# Fitting a minibinder to a STAS domain-containing protein

How should a binder cover a surface where greasy side chains lie among charges of both signs? Burying hydrocarbon is favorable, but stripping water from a charged group is costly unless a partner takes its place. This largely helical site, on a STAS domain-containing protein from Streptosporangiaceae, posed that problem for a 93-residue minibinder.

All structures and outcomes here were predicted by a model, and no binding was measured.

Target sequence: MTDDPPPAPCQETERAPGTPVLLDQSFEHRSLYTLRAALEAHAVRNGLPEGRAADLVLIVHELATNVILHGSGTGRVIMTSDGDMLSCDVIDPEAAAPVVTTPAWRVEPGHGLWIARSLSDRYTVVQGPGGTTVTVGFALPMPGPPPLRLARYDEDGRTTLRLSGPLDQESAAEVAAALRAAVAPERGVVLDLSGMTGWDSSGIVVLVMAQLRVDKTPGATMRLTGLPVEFRRRLDSLSTVLLHYDD

Starting binder: PSLEERIRRAERRVGRFSPEAQGARAAARLIARLYEVLGEERREEIEELVDALEFILDNFPEETADELAGSLFLKALRDPEYREVYMRYIAGE

Backbone model:
């Protein structure tokens, strides 16, 4: 059942009767580690994959530290779910907050806001006399097979990694780990991208880092094959000679 | 040059970017902190981050470099130990 406290600090977040509140917790610097554990446990329990739960914890931690170090010093986190979206409100109750501020890191644009925009599925900021609320949302996954598949085939002196699915922010860690495991002295690696369904700049960074590692490994090589036309065009537009293609 | 000098140089290069270059600034700052805390234990892996950041800064105009460096930052934070260093750092620890 919804249990509203006296005067709410949040202007945009009003709990409807019957909407489940998964976590409603005040925080200060001393409670950050407890908050992180609670966020992760509730996110995973309510269907967020562990990697996305880690993203949620990172975002909320950064927003909370902004409230602690650069805001009112204490705040509140409310986690809710509507079954399709897991949401966190991070509330700085300080009234009359400045409308225009230098982003977080005091001398740089706010990393917390940048991280929230980069990693969440939905992001809003509401500022007003009742305080500042940042809301981040994470789409809950539909049931189904995982989108990424990596197959490894070892031959004498050569390893082929065949990727089916995306080479993007979500898949980057798994692809990077596979490439790191495959690169060895006196071995060739062929990364077959013919099954690649999508990509982003995180995928490009994975390839750059893998090639830089290959370049420092005696006798190692890496070649890319089967690139979708749009991905090849993107790599060509970057005017780099680092990557090697095998058509 | 030493790994420390390479990191400081990268920070200075990124410092000349516009204030909107949040990805590059985040990456340079994180790599510097990782070196301070984990520079002996995980030196080779941190050097790979430095290699990538230098390549990005050397080979791309500011807007693209910021995008790729931001992705490098987010990739680094997938490592649980690097993420913990970052999270403690921004909390003032």
């Amino acid at each position: 059942m919804t249990d509203d406290p006296p005067p709410a600090p949040c202007q945009e977040t009003e709990r409807a009767p019957g909407t489940p509140v998964l976590l409603d917790q005040s925080f200060e610097h001393r409670s950050l580690y407890t908050l992180r554990a609670a966020l992760e446990a509730h996110a995973v329990r309510n269907g967020l994959p562990e990697g996305r739960a880690a993203d949620l914890v990172l975002i909320v931690h950064e927003l909370a530290t902004n409230v602690i170090l650069h805001g009112s010093g204490t705040g509140r986190v409310i986690m809710t779910s509507d079954g399709d979206m897991l949401s966190c409100d991070v509330i700085d109750p300080e009234a009359a907050a400045p409308v225009v501020t230098t982003p977080a890191w005091r001398v740089e644009p706010g990393h917390g806001l940048w991280i929230a925009r980069s990693l969440s599925d939905r992001y809003t900021v509401v500022q007003g006399p009742g305080g500042t609320t940042v809301t981040v949302g994470f789409a809950l996954p539909m049931p189904g097979p995982p989108p990424l598949r990596l197959a490894r085939y070892d031959e004498d002196g050569r390893t082929t990694l065949r990727l089916s699915g995306p080479l993007d922010q979500e898949s980057a860690a798994e692809v990077a780990a596979a490439l790191r495991a495959a690169v060895a002295p006196e071995r060739g690696v062929v990364l077959d991208l013919s099954g690649m369904t999508g990509w982003d700049s995180s995928g490009i960074v994975v390839l750059v880092m893998a090639q830089l590692r290959v370049d420092k490994t005696p006798g190692a090589t890496m070649r890319l094959t089967g690139l979708p036309v749009e991905f090849r065009r993107r790599l060509d537009s970057l005017s780099t000679v680092l990557l090697h293609y095998d058509d | 040059p030493s790994l420390e000098e390479r990191i400081r140089r990268a920070e200075r290069r990124v410092g000349r970017f516009s204030p909107e270059a949040q990805g590059a600034r985040a990456a340079a700052r994180l790599i510097a902190r990782l070196y301070e805390v984990l520079g002996e234990e995980r030196r080779e892996e941190i050097e790979e981050l430095v290699d990538a950041l230098e390549f990005i800064l050397d080979n791309f105009p500011e807007e693209t470099a910021d995008e790729l460096a931001g992705s490098l930052f987010l990739k680094a934070l997938r490592d649980p130990e690097y993420r913990e260093v970052y999270m403690r750092y921004i909390a003032g620890e």

Each design added mutations to the template, the best binder up to that point.

## Ala26 to Leu

Mutating Ala26 to Leu in binder helix 2 made the design rank higher. Alanine had only grazed the target's His111, whereas leucine reached its Trp114, probably burying more of that ring. Although binder Ser71 lost a hydrogen bond and Leu77 lost some packing, this design became the template.

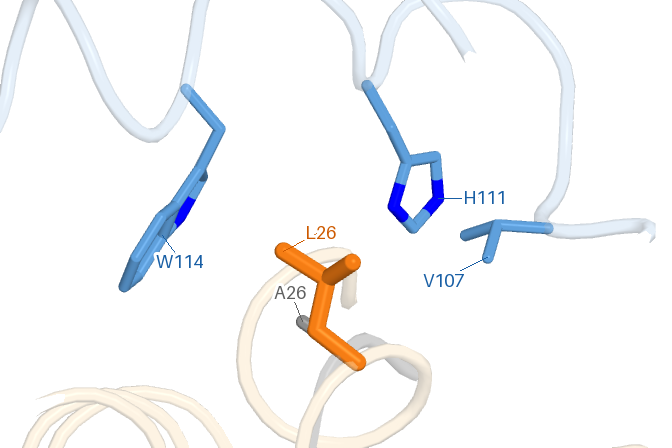
Ala26 to Leu, with the old side chain in gray, the new one in orange, and target residues Val107, His111 and Trp114 in blue. In every panel, a dashed line is a polar contact in that particular model; the text counts only contacts that most of the models share.

## Leu74 to Tyr

With Leu74 changed to Tyr in helix 4, the modelled interaction got much weaker. Leucine had rested against target Trp114 and Leu119, but tyrosine kept only Leu119. Its larger, more polar ring may have fitted this patch poorly.

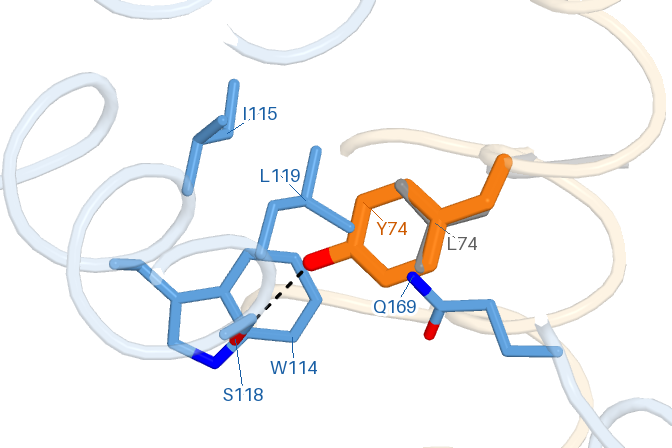
Leu74 to Tyr beside target Trp114, Ser118 and Leu119.

## Arg78 to Ile and Ile90 to Glu

Combining Arg78 to Ile with Ile90 to Glu ranked far lower. Position 78 traded a salt bridge to target Asp55 for contact with Ala173. In helix 5, Ile90 had covered target His61 and Glu62; glutamate hydrogen-bonded to His111 but brought negative charge near Glu62. Either mutation could have been responsible.

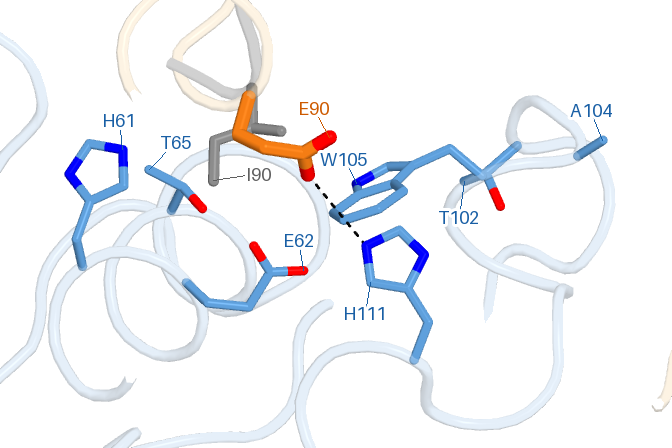
Ile90 to Glu near target His61, Glu62 and His111.

## Leu74 to Tyr and Met87 to Leu

Leu74 to Tyr, paired with Met87 to Leu, ranked far below the template. Tyrosine again missed target Trp114. In helix 5, Leu87 kept methionine's packing against target Arg36 and His61 but lost Val57, Leu58 and the backbone hydrogen bond to His61. Since tyrosine alone had been so costly, leucine's share was unclear.

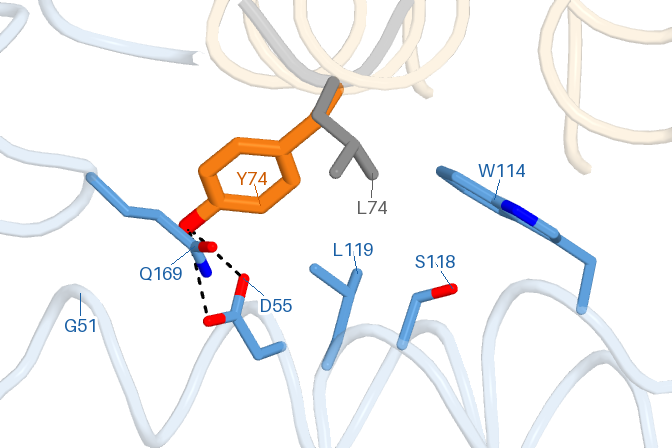
Leu74 to Tyr among target Asp55, Trp114 and Leu119.

## Gln22 to Leu

Changing Gln22 to Leu in helix 2 left the ranking about level, so the template kept glutamine. Both side chains lay against target His111 and Trp114, suggesting that extra hydrophobicity offered little here.

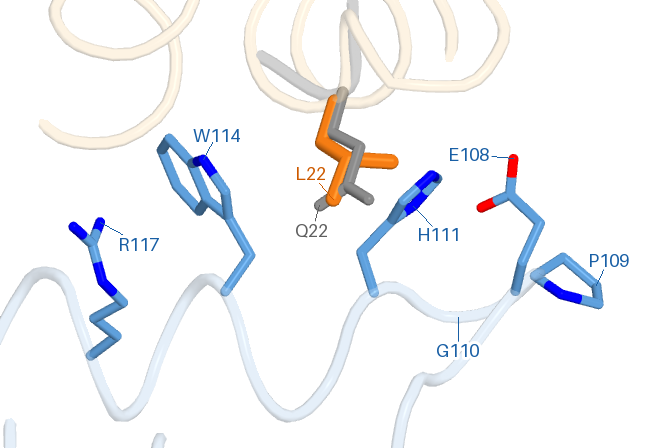
Gln22 to Leu next to target His111 and Trp114.

## Arg29 to Val

Arg29 to Val, also in helix 2, made little difference to the modelled interaction and was not kept. Arginine had leaned on target Trp105 and hydrogen-bonded to its backbone, while valine found no lasting partner. Those contacts were apparently dispensable.

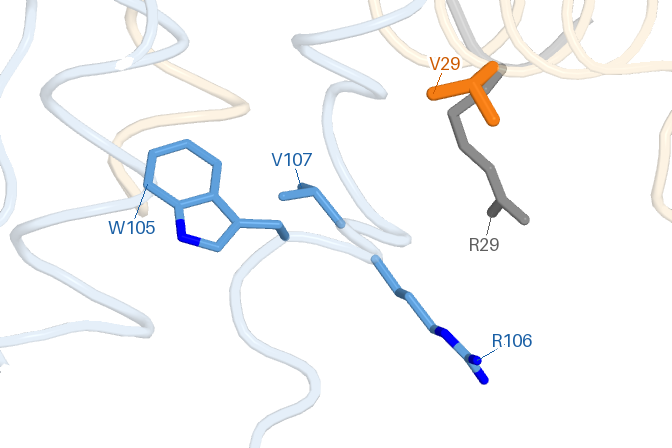
Arg29 to Val near target Trp105, Arg106 and Val107.

## Gly70 to Val and Lys75 to Trp

Together, Gly70 to Val and Lys75 to Trp in helix 4 weakened the modelled interaction sharply. Tryptophan touched target Met209, as lysine had. Valine pressed against target Trp114, which glycine had hardly reached, while binder Leu74 lost that ring. Crowding was plausible, though neither mutation was tested alone.

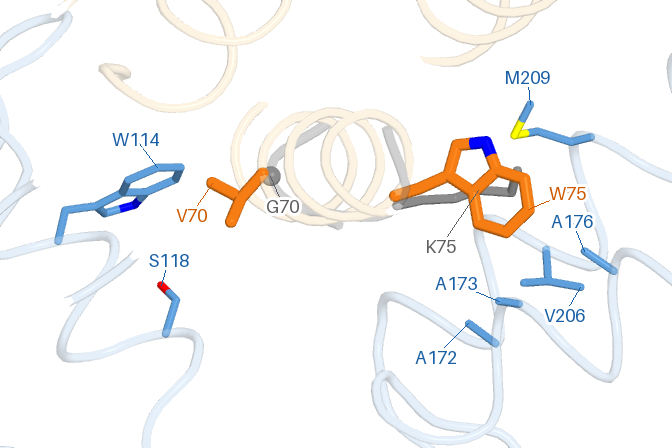
Gly70 to Val and Lys75 to Trp with target Trp114, Val206 and Met209.

## Thr64 to Asp and Lys75 to Leu

The design carrying Thr64 to Asp and Lys75 to Leu ranked higher and became the template, retaining Leu26. Threonine had merely brushed target Leu238; aspartate settled against it and formed a salt bridge with Arg234. Position 75 left target Met209 for Ala172, Ala173 and Val206, a nonpolar patch suited to leucine. Either or both mutations may have helped.

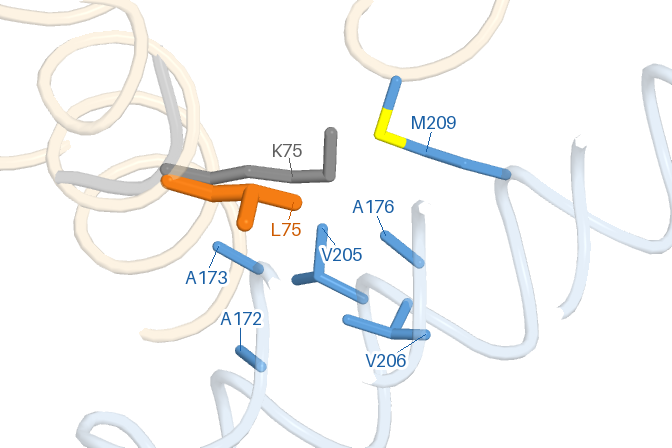
Lys75 to Leu beside target Ala172, Ala173, Val206 and Met209.

## Leu72 to Val

Shortening Leu72 to Val in helix 4 left the ranking essentially unchanged, and leucine stayed. Valine held on to target Val205 but no longer reached Met209, so that extra reach seemed to matter little.

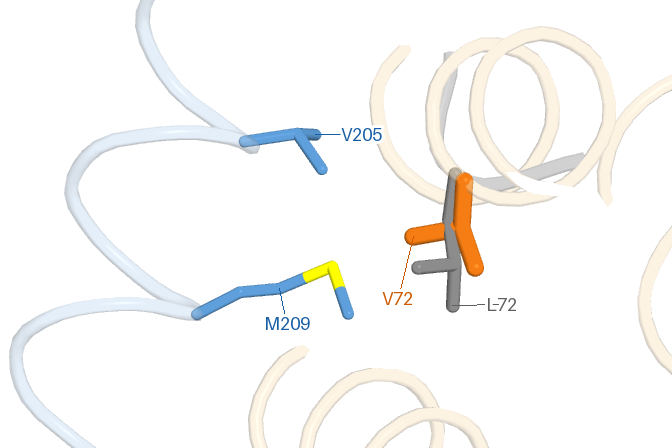
Leu72 to Val with target Val205 and Met209.

## Ala52 to Arg and Leu75 to Lys

Ala52 to Arg with Leu75 to Lys ranked far lower. In helix 3, alanine had sat against target Met209, but arginine made no stable contact. Lysine gave up leucine's nonpolar patch and only skimmed target Gln169. The binder shifted, and its Glu48 and Asp51 lost their salt bridges, perhaps because arginine could not fit in alanine's space.

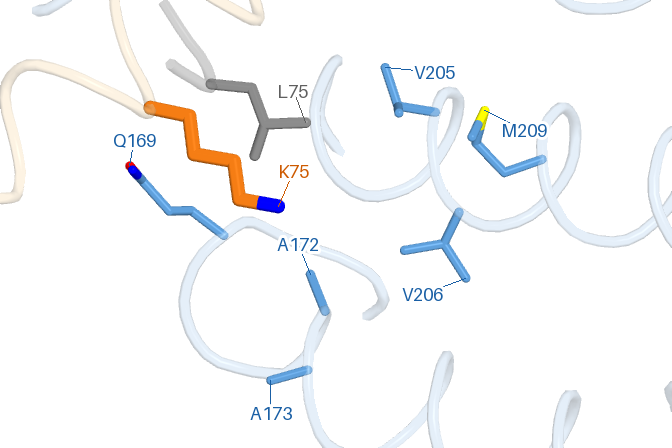
Leu75 to Lys near target Gln169, Ala172, Ala173 and Val206.

## Glu47 to Ala and Leu72 to Lys

After Glu47 to Ala and Leu72 to Lys, the modelled interaction was much weaker. Alanine removed a salt bridge to target Lys216, and binder Glu48 lost its bridges too. Lys72 kept target Val205 and lost Met209. Valine had done the same harmlessly, which pointed instead to charge in a greasy spot, the missing bridges, or both.

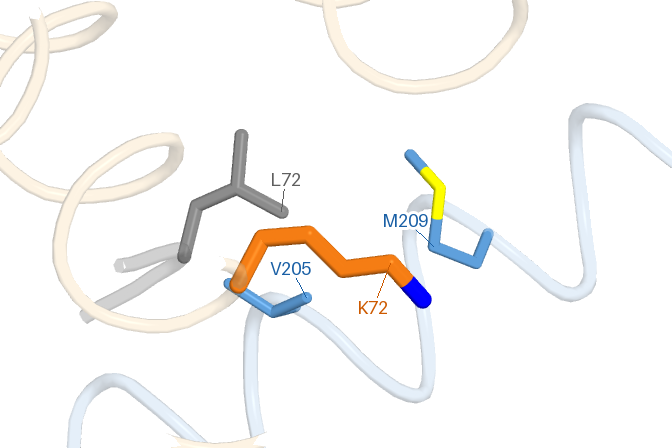
Leu72 to Lys beside target Val205 and Met209.

## Phe73 to Tyr and Ala91 to Leu

Phe73 to Tyr plus Ala91 to Leu ranked lower. Tyrosine preserved phenylalanine's contacts with target Trp114 and Ile115. In helix 5, position 91 exchanged a backbone hydrogen bond to target His29 for packing against Leu32 and Thr65. The contacts did not clearly explain the decline.

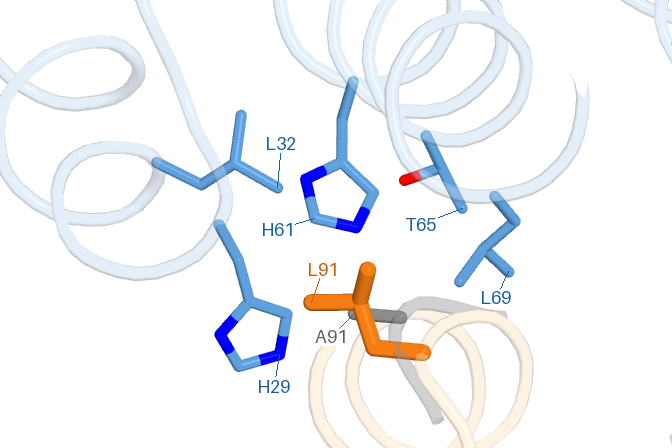
Ala91 to Leu among target His29, Leu32 and Thr65.

## Phe55 to Leu

Mutating Phe55 to Leu in helix 3 weakened the modelled interaction. Both residues met target Val208, Leu212 and Leu242, but the larger aromatic ring probably filled this patch better. Contacts also changed elsewhere, including the loss of binder Glu48's salt bridge to target Arg180.

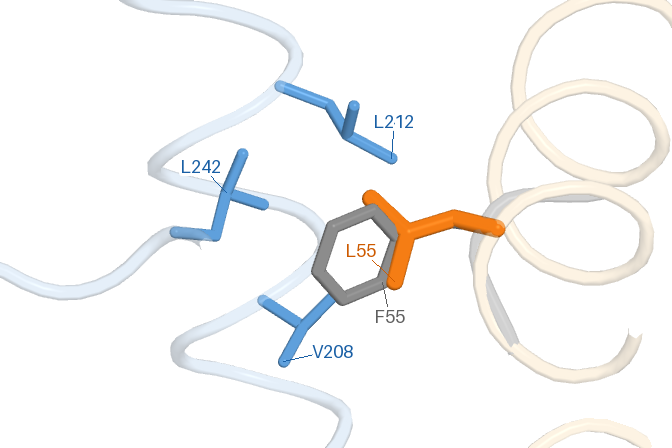
Phe55 to Leu with target Val208, Leu212 and Leu242.

## Gly70 to Leu and Arg83 to Ala

With Gly70 to Leu and Arg83 to Ala, the design ranked lower. In helix 5, alanine lost arginine's salt bridge to target Asp55 and its packing and hydrogen bond with Ala54. Leu70 met target Trp114 while binder Phe73 and Leu74 lost it, echoing the possible crowding by valine. The two effects could not be separated.

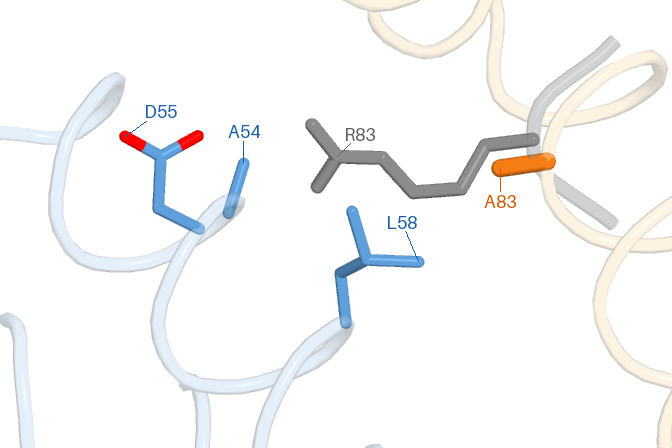
Arg83 to Ala near target Ala54, Asp55 and Leu58.

## Leu68 to Glu and Leu74 to Asp

Leu68 to Glu and Leu74 to Asp, both in helix 4, gave a weaker modelled interaction. Glutamate retained leucine's contacts with target Ser201, Ile204 and Val205. Aspartate replaced packing against target Trp114 and Leu119 with hydrogen bonds to Trp114 and Ser118. Those bonds probably could not repay the cost of placing charges against largely nonpolar surfaces.

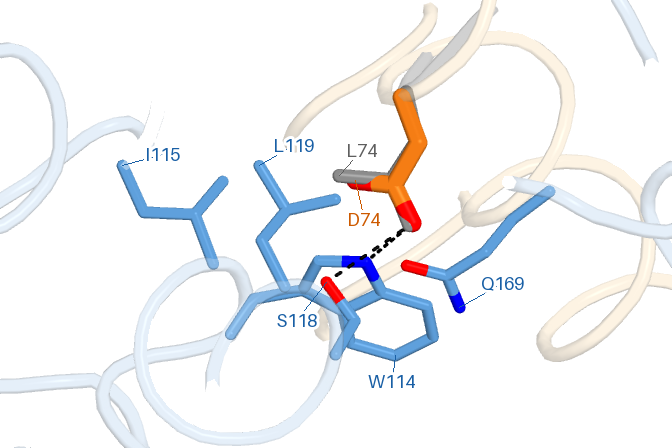
Leu74 to Asp beside target Trp114, Ser118 and Leu119.

## Glu47 to Lys and Glu48 to Asp

Pairing Glu47 to Lys with Glu48 to Asp in helix 3 lowered the ranking. Lys47 put positive charge beside target Lys216, formerly a salt-bridge partner. The shorter Asp48 kept target Arg213 but bridged to Lys216 instead of Arg180. Repulsion and reduced reach may both have contributed.

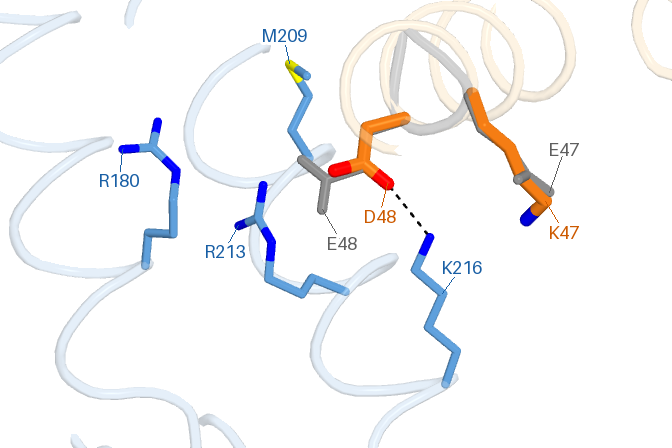
Glu47 to Lys and Glu48 to Asp near target Arg180, Arg213 and Lys216.

## What the predictions favored

The best design combined Ala26 to Leu, Thr64 to Asp and Lys75 to Leu. It ranked far higher than the starting binder, and its interface was predicted with confidence.

Final binder: PSLEERIRRAERRVGRFSPEAQGARLAARLIARLYEVLGEERREEIEELVDALEFILDNFPEEDADELAGSLFLLALRDPEYREVYMRYIAGE

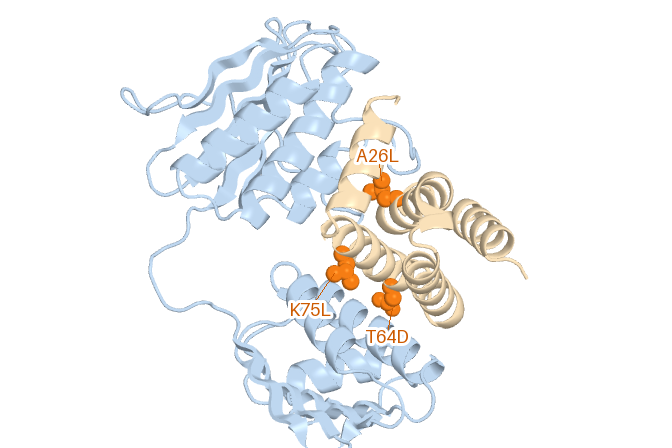
The final complex, with the target in pale blue, the binder in pale orange and the mutated side chains as orange spheres.

The predictions favored well-fitted nonpolar side chains. The clearest cases were binder Leu26 and Leu74 around target Trp114, and binder Phe55 against target Val208, Leu212 and Leu242. Paired mutations also supported Leu75 against target Ala172, Ala173 and Val206, and uncharged residues at binder positions 68 and 72 beside target Val205.

Around those patches, the preferred designs matched the target's charges: acids at binder positions 47, 48 and 64 faced target Lys216, Arg180, Arg213 and Arg234, while binder Arg78 and Arg83 faced target Asp55. This evidence, too, came from paired mutations. Binder positions 22, 29 and 72 each tolerated an aliphatic replacement without benefit.

The predictions argued against tyrosine at binder position 74 and leucine at 55. More tentatively, they discouraged bulk at 52 and 70, charges on the greasy patches, and like charges beside target Glu62 or Lys216.